Interviewer: The target is a phage tail assembly protein: MVQVRVHETPSAVAESPVKSDQVRDASGRVITLRELDPVQESRLTVAVGPEMAINVMYMNMYAFPAAAVADIDGEEYPLPQNPKQIEGMLAILGKSGLKAISASLRARAKDEDDEATATAAKN

The starting nanobody, numbered sequentially along its chain, is: QVQLQESGGGLVQPGGSLRLSCAASGSSRSIYRMGWYRQAPGKQRELVAAIVSGGYTGYADSVKGRFTISRDNAKNTVYLQMNSLKPEDTAVYYCTAATLGYGLYYWGQGTQVTVSS

The two are predicted to dock like this:
């Protein structure tokens, strides 16, 4: 049974505000991102294997975005432990999910660089 | 912004050795991959060697067995030991760094390596 209500939420904010560790993709899903610590980063390199860990395009476009997903619309996902789990997350994310995550990760990197520069300028 | 400070370039005779160093500063997060590219006059920039924080390395075929890349993760510093240098290794060597998952790459200003008698 499909119940379609085009304006089911017109009286409220069309979409809830996202938190600082979240992004909303083009399909409307709210994706919560984890920040990888050094142990998790090491586990990710083991998960992708030595050949792929050196491949910067693969790491930047696929492996790291997949590893960054902690939650999608309330469903939790653990850190991927092998290439099959990475592929599984990529299939769930699709183009819209990957695009939203990649944009967010790049924006976070720029903000952190700006903050580090401002702190250094203070003395 | 990550700043990269290169050192160790210079003039050396064929068969000689040089050790390049590059220290990264200005980042509050760990550097995932560090490496070296080189560009000879009239040629495209090419990867020489790279190392990721997990210790995996990659080398261009032309330098395998002669060059060794290593890093000190605590200092965010990468080293390139260049042995058995040949005139064709003459180039400007650029240090590179990438933070995890961003697609942003940082480049040093380059250091000249000249292999000539």
């Amino acid at each position: 049974m499909v119940q379609v209500r085009v304006h089911e939420t017109p009286s409220a904010v069309a979409e809830s505000p996202v938190k600082s560790d979240q992004v909303r993709d083009a399909s409307g899903r709210v994706i919560t991102l984890r920040e990888l610590d050094p142990v998790q980063e090491s586990r990710l390199t083991v998960a992708v294997g030595p050949e792929m860990a050196i491949n910067v395009m693969y790491m930047n476009m696929y492996a790291f975005p997949a590893a960054a997903v902690a939650d999608i619309d309330g469903e939790e996902y653990p850190l991927p432990q092998n290439p099959k789990q990475i592929e599984g997350m990529l299939a769930i994310l699709g183009k819209s999910g990957l695009k939203a995550i990649s944009a967010s990760l790049r924006a976070r990197a720029k903000d952190e660089d700006d903050e580090a520069t401002a702190t250094a300028a203070k003395n | 912004q990550v700043q990269l400070q290169e050192s160790g370039g210079g003039l050396v005779q064929p068969g000689g050795s040089l050790r390049l160093s590059c220290a990264a500063s200005g980042s509050s997060r760990s550097i995932y991959r560090m490496g070296w590219y080189r560009q000879a006059p009239g040629k495209q920039r090419e990867l020489v060697a790279a190392i990721v924080s997990g210790g995996y390395t990659g080398y261009a075929d032309s330098v395998k067995g002669r060059f060794t890349i290593s890093r000190d993760n605590a200092k965010n510093t990468v080293y390139l030991q260049m042995n058995s240098l040949k005139p064709e290794d003459t180039a400007v060597y650029y240090c590179t760094a990438a933070t995890l998952g961003y697609g942003l790459y940082y480049w040093g200003q380059g250091t000249q390596v000249t292999v000539s008698s």

All the structures and binding outcomes here come from computation, not measurement.

In the first trial, does Gly26Ala in CDR1 make a better, worse or equivalent binder?

Designer: A better one, by prediction, so it becomes the template. Neither residue steadily touches the target, and the gain has no direct explanation. Elsewhere, the binder's Leu100 picks up target Met59, and its Tyr102 makes a backbone hydrogen bond to target Asn60.

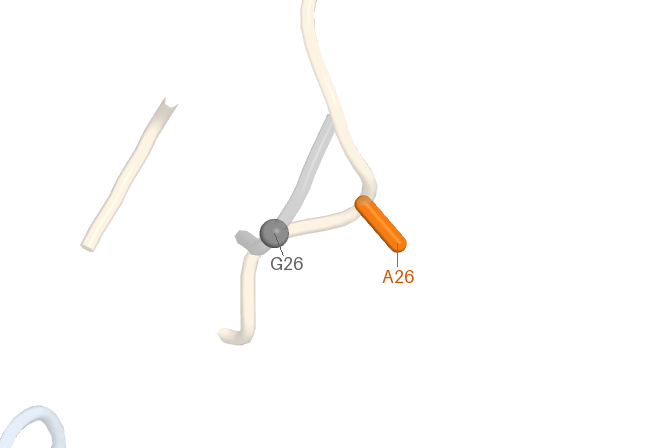
Gly26Ala, with no target residue near enough to draw; close-ups show the old side chain in gray, the new in orange and target residues in blue. Each close-up shows one of several predicted models, with close polar atoms joined by dashes; some don't hold up in repeat predictions, and the text doesn't count them.

Interviewer: Were the template to carry Leu100Phe in CDR3, how would it fare?

Designer: Likely better, and we keep it. Leucine lies against the target's Met59 and Phe64, while phenylalanine meets Glu41, Leu44 and Phe64. The broader ring probably fills this largely hydrophobic patch more fully.

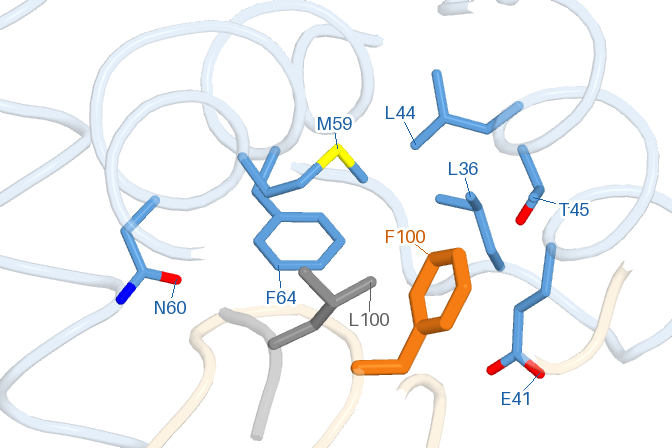
Leu100Phe with target Glu41, Leu44, Met59 and Phe64 among its surroundings.

Interviewer: Tell me what Arg33Tyr in CDR1 does to affinity.

Designer: Predicted affinity stays about the same, so the template stands. Arginine touches the target's Ile54 and Val56 and hydrogen-bonds to the Ile54 backbone. Tyrosine holds only Val56, yet does as well, suggesting that the positive charge is dispensable.

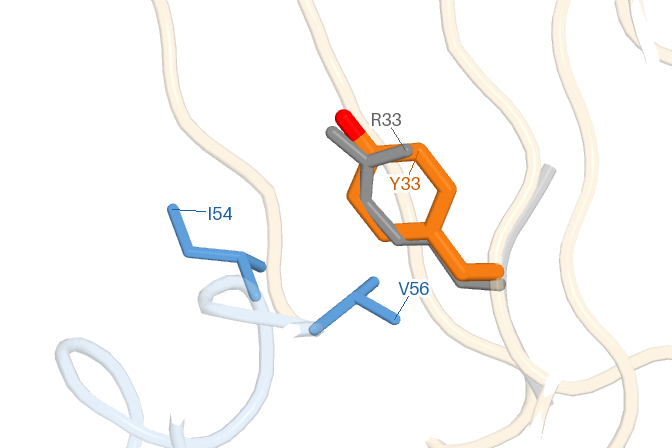
Arg33Tyr beside target Ile54 and Val56.

Interviewer: Evaluate Tyr102Gly in CDR3: better, worse or equivalent?

Designer: Worse in the prediction, so it is dropped. Tyrosine rests on the target's Asn60, Leu105 and Arg106, whereas glycine only grazes the surface. The binder's Gly103 also loses its backbone hydrogen bond to target Asn60. Removing the ring probably both empties the site and loosens the loop.

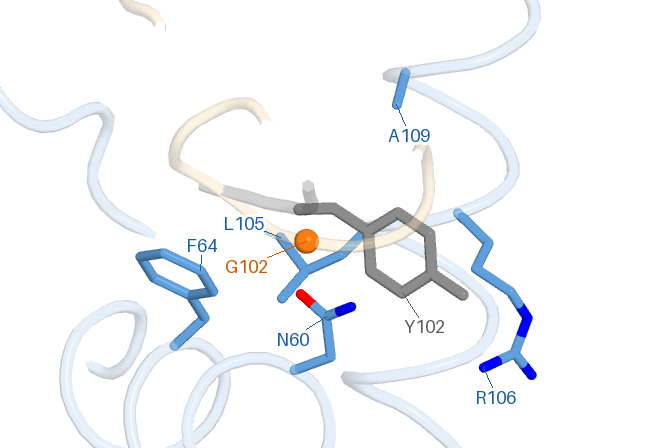
Tyr102Gly with target Asn60, Phe64, Leu105, Arg106 and Ala109.

Interviewer: How would the template fare with Arg33Ser?

Designer: Likely worse, and arginine stays. Serine makes no lasting contact, giving up the target's Ile54 and Val56. Since tyrosine is tolerated, I infer that serine is too short to cover these hydrophobic residues.

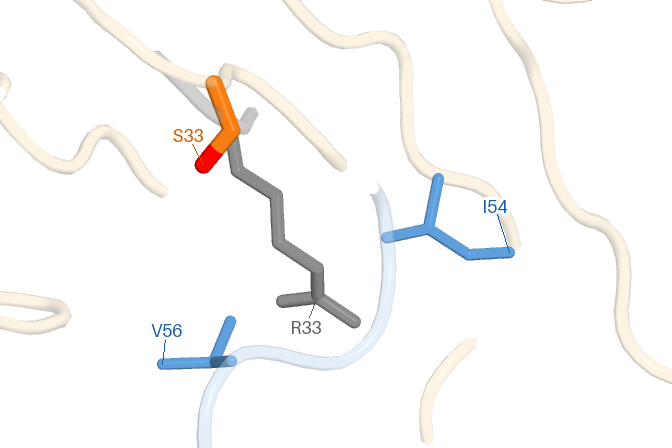
Arg33Ser beside target Ile54 and Val56.

Interviewer: What does Gly101Ile in CDR3 do to affinity?

Designer: It lowers predicted affinity sharply and is discarded. Glycine just brushes the target's Phe64 and Leu105. With isoleucine, the binder has no reliable modelled placement, so contacts cannot tell us why. A side chain that branches next to the backbone may fit this loop poorly.

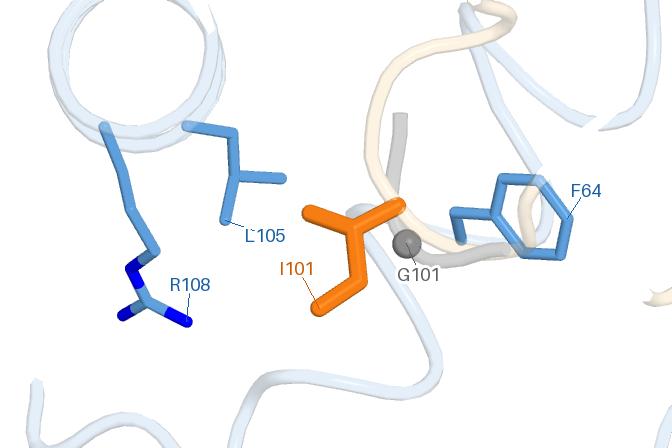
Gly101Ile with target Phe64, Leu105 and Arg108.

Interviewer: Take Arg33Tyr together with Gly55Ile in CDR2. Better, worse or equivalent?

Designer: Better, as predicted, and both enter the template. Tyrosine covers the target's Ile54 and Val56, though without arginine's hydrogen bond. Isoleucine reaches target Thr45, where glycine had no steady contact. Arg33Tyr alone was neutral, which points to this added packing, although the two changes may cooperate.

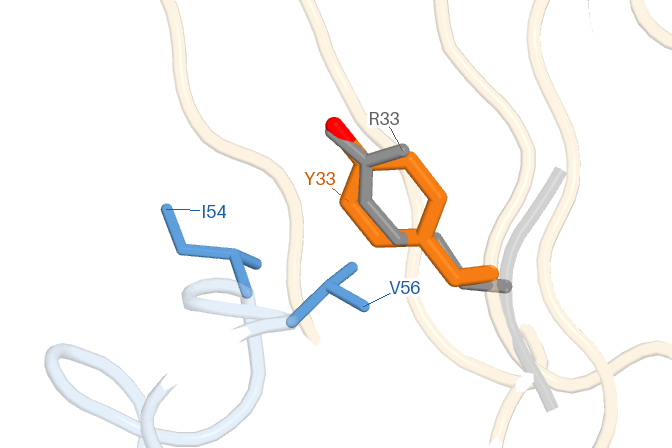
Arg33Tyr against target Ile54 and Val56.

Interviewer: Suppose it carries Thr57Ile in CDR2 and Gly101Arg in CDR3. How does it fare?

Designer: Likely better, and both are carried forward. Binder position 57 has no steady contact before or after. Arg101 forms salt bridges with the target's Glu35 and Glu112, a plausible benefit of a long, flexible, positive side chain. The pose also shifts: the binder's Arg29 gains a salt bridge to target Asp113, and its Tyr33 a hydrogen bond to the target's Ile54 backbone. We cannot divide the credit between the changes.

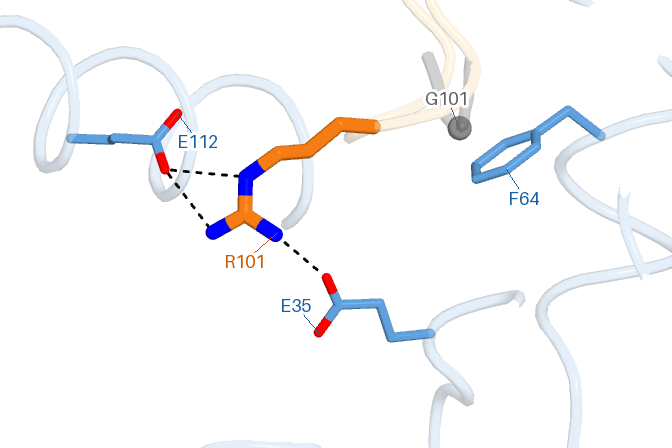
Gly101Arg with target Glu35, Phe64 and Glu112.

Interviewer: Tell me how Gly103Gln in CDR3 affects affinity.

Designer: Predicted affinity falls steeply, so we keep glycine. Glutamine preserves the backbone hydrogen bond to target Asn60, adds one to the target's Phe64 backbone, and touches its Phe64, Pro65 and Leu105. Those gains don't explain the result. But the binder's Tyr32 loses target Met59 and its Tyr102 loses a hydrogen bond to target Glu112, so the extra bulk may disturb its neighbours.

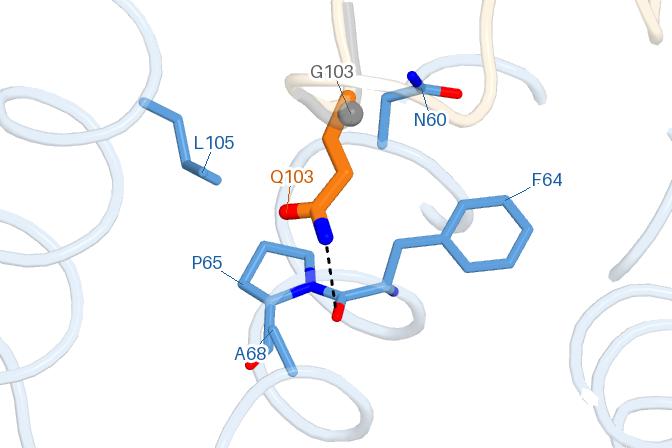
Gly103Gln with target Asn60, Phe64, Pro65, Ala68 and Leu105.

Interviewer: Evaluate Gly103Met with Tyr105Glu, both in CDR3.

Designer: A far worse binder by prediction, and neither is kept. Methionine retains the backbone bond to target Asn60 and leans on Asn60 and Phe64. Glutamate trades tyrosine's packing against target Val56, Met57 and Asn60 for a hydrogen bond to Asn60. The binder's Arg29 also loses its salt bridge to target Glu112. Crowding at 103 or a charge beside a hydrophobic patch could each be responsible.

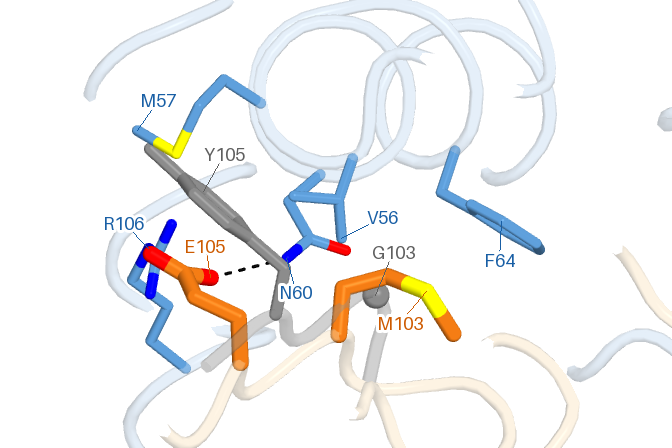
Gly103Met and Tyr105Glu with target Val56, Met57, Asn60, Phe64 and Arg106.

Interviewer: Were it to carry Arg29Ile in CDR1 and Tyr105Ile, how would it compare?

Designer: Likely worse, leaving the template unchanged. Arg29 has salt bridges to the target's Glu112 and Asp113, and both touches Ala109 and hydrogen-bonds to its backbone. Ile29 loses all of that, while Ile105 still meets target Val56, Met57 and Asn60. The lost charge pairing is the more obvious suspect, though this trial doesn't isolate it.

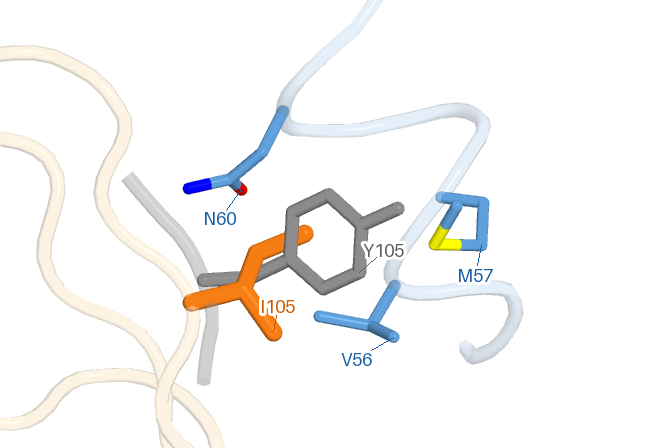
Tyr105Ile beside target Val56, Met57 and Asn60.

Interviewer: What do Thr96Tyr and Tyr105Asn, both in CDR3, do to affinity?

Designer: They lower it greatly in the prediction and are set aside. Tyr96 settles on target Val56, which threonine hardly reached. But Asn105 gives up target Val56 and Met57 and only skims Asn60, and the binder's Arg29 loses both salt bridges. A small polar residue may leave that hydrophobic patch poorly covered, or the new ring at 96 may displace the binder.

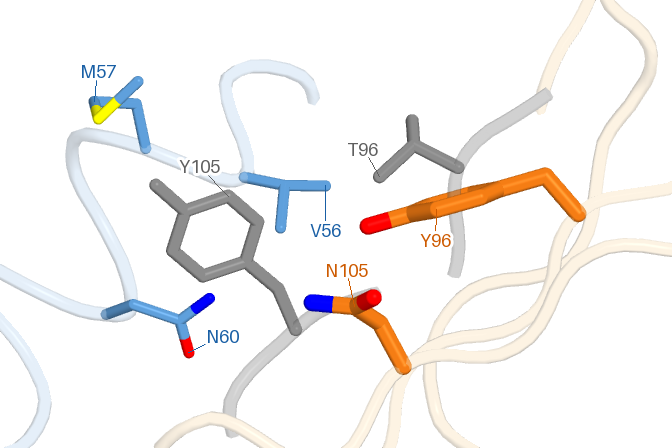
Thr96Tyr and Tyr105Asn with target Val56, Met57 and Asn60.

Interviewer: Is Gly103Ser better, worse or equivalent?

Designer: Predicted to be better, and it joins the template. Glycine offers only a backbone hydrogen bond to target Asn60. Serine bonds to both the backbone and side chain of Asn60 and touches target Phe64. The binder's Tyr32 also gains target Asn60, and its Tyr56 gains target Val46. Serine seems small enough to add a polar group without the crowding suspected for glutamine and methionine.

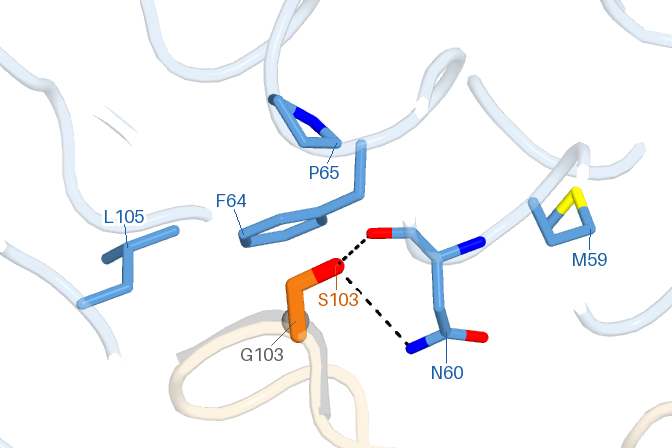
Gly103Ser with target Met59, Asn60, Phe64, Pro65 and Leu105.

Interviewer: How would the template fare with Tyr33Leu?

Designer: Likely far worse, so tyrosine stays. Leucine keeps target Val56 but loses the packing and backbone hydrogen bond at Ile54. The pose shifts, and the binder's Tyr32 lets go of target Asn60. Tyrosine was once tolerated while touching only Val56, so the lost Ile54 contact may not be the whole story. Arginine and tyrosine share a long reach and a polar tip, which may help seat the binder.

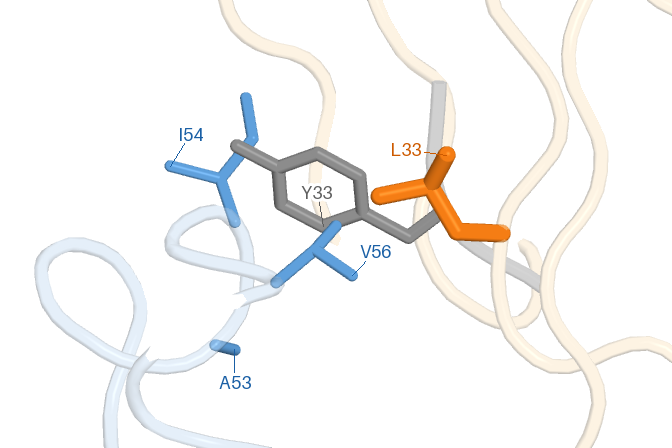
Tyr33Leu beside target Ala53, Ile54 and Val56.

Interviewer: Tell me what Leu104Phe in CDR3 does to affinity.

Designer: It cuts predicted affinity severely and is rejected. Leucine touches target Ala109 while its backbone bonds to target Asn60. Phenylalanine meets the target's Arg106 and Ala109 but loses that bond, and the binder's Tyr32 loses Asn60 too. Accommodating the ring probably pulls the loop away from this hydrogen-bond network.

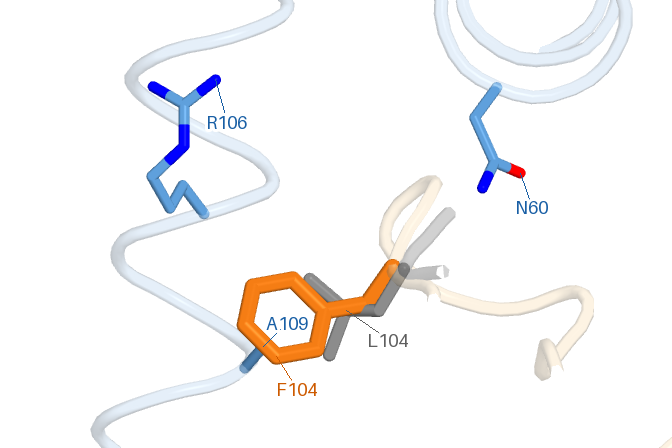
Leu104Phe with target Asn60, Arg106 and Ala109.

Interviewer: Evaluate Arg29Lys together with Tyr102Asn.

Designer: Much worse, by prediction, and neither is adopted. Lysine keeps the salt bridges to the target's Glu112 and Asp113 but loses Ala109. Tyr102 lies along target Leu105, Arg108, Ala109 and Glu112, hydrogen-bonding to Glu112, whereas asparagine retains only Ala109. The binder's Ser103 also loses its bond to the target's Asn60 backbone. Losing the ring fits the earlier Tyr102Gly result, but lysine may share the blame.

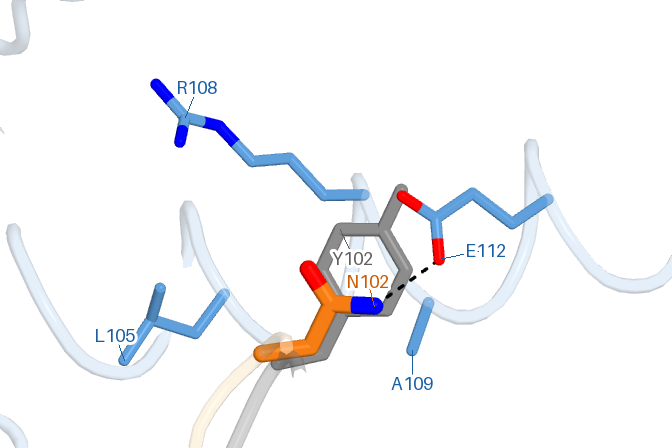
Tyr102Asn with target Leu105, Arg108, Ala109 and Glu112.

Interviewer: Were it to carry Tyr32Lys in CDR1, how would it fare?

Designer: Likely worse, so we retain tyrosine. The ring sits against the target's Met59 and Asn60, with a hydrogen bond to Asn60. Lysine only brushes target Glu41, and the binder's Thr99 loses its backbone bond to target Asn60. An opposite charge nearby apparently cannot replace a well-seated ring.

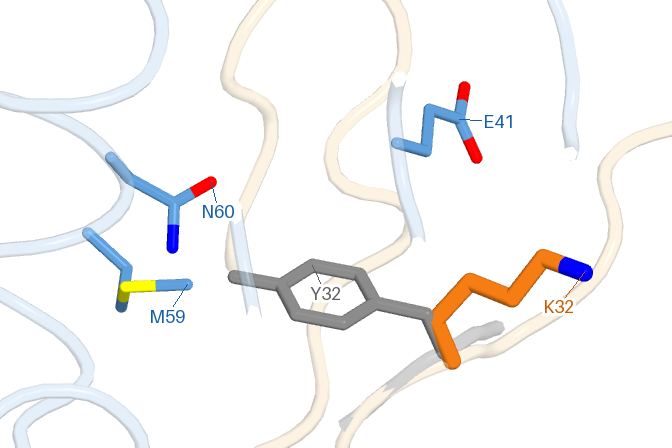
Tyr32Lys with target Glu41, Met59 and Asn60.

Interviewer: Which design comes out best overall?

Designer: The template carrying Gly26Ala, Arg33Tyr, Gly55Ile, Thr57Ile, Leu100Phe, Gly101Arg and Gly103Ser. It is predicted to bind far better than the starting nanobody, with a confidently modelled interface.

Its sequence is: QVQLQESGGGLVQPGGSLRLSCAASASSRSIYYMGWYRQAPGKQRELVAAIVSGIYIGYADSVKGRFTISRDNAKNTVYLQMNSLKPEDTAVYYCTAATFRYSLYYWGQGTQVTVSS

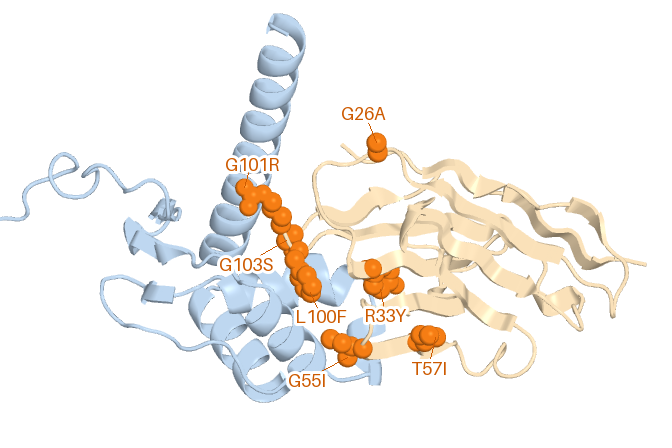
The whole final complex, with the target in pale blue, the binder in pale orange and side chains that differ from the start as orange spheres.

Interviewer: What does this target want from a binder?

Designer: The predictions favor broad cover of its exposed hydrophobic residues. The binder's Tyr33 covers target Ile54 and Val56, helped by Val52 and framework residues Tyr37, Leu47 and Trp107. Its Ile55 and Tyr56 lie against target Thr45 and Val46. Rings suit binder positions 32, 100 and 102, facing target Met59, Phe64 and Leu105 respectively, and a large, mostly nonpolar side chain seems to suit 105, over target Val56 and Met57.

They also favor hydrogen bonds around target Asn60, supplied by the binder's Tyr32, a small serine at 103 and the backbones of Thr99 and Leu104. Arginines at binder positions 29 and 101 complement the target's acidic Glu35, Glu112 and Asp113, though neither was changed alone.

The predictions argue against serine or leucine at binder position 33, lysine at 32, isoleucine at 101, a small residue at 102, a long one at 103 and phenylalanine at 104. More tentatively, since those changes came in pairs, avoid glutamate or asparagine at 105 and removing the charge at 29. Extra contacts at one position offer little if they unseat the residues around it.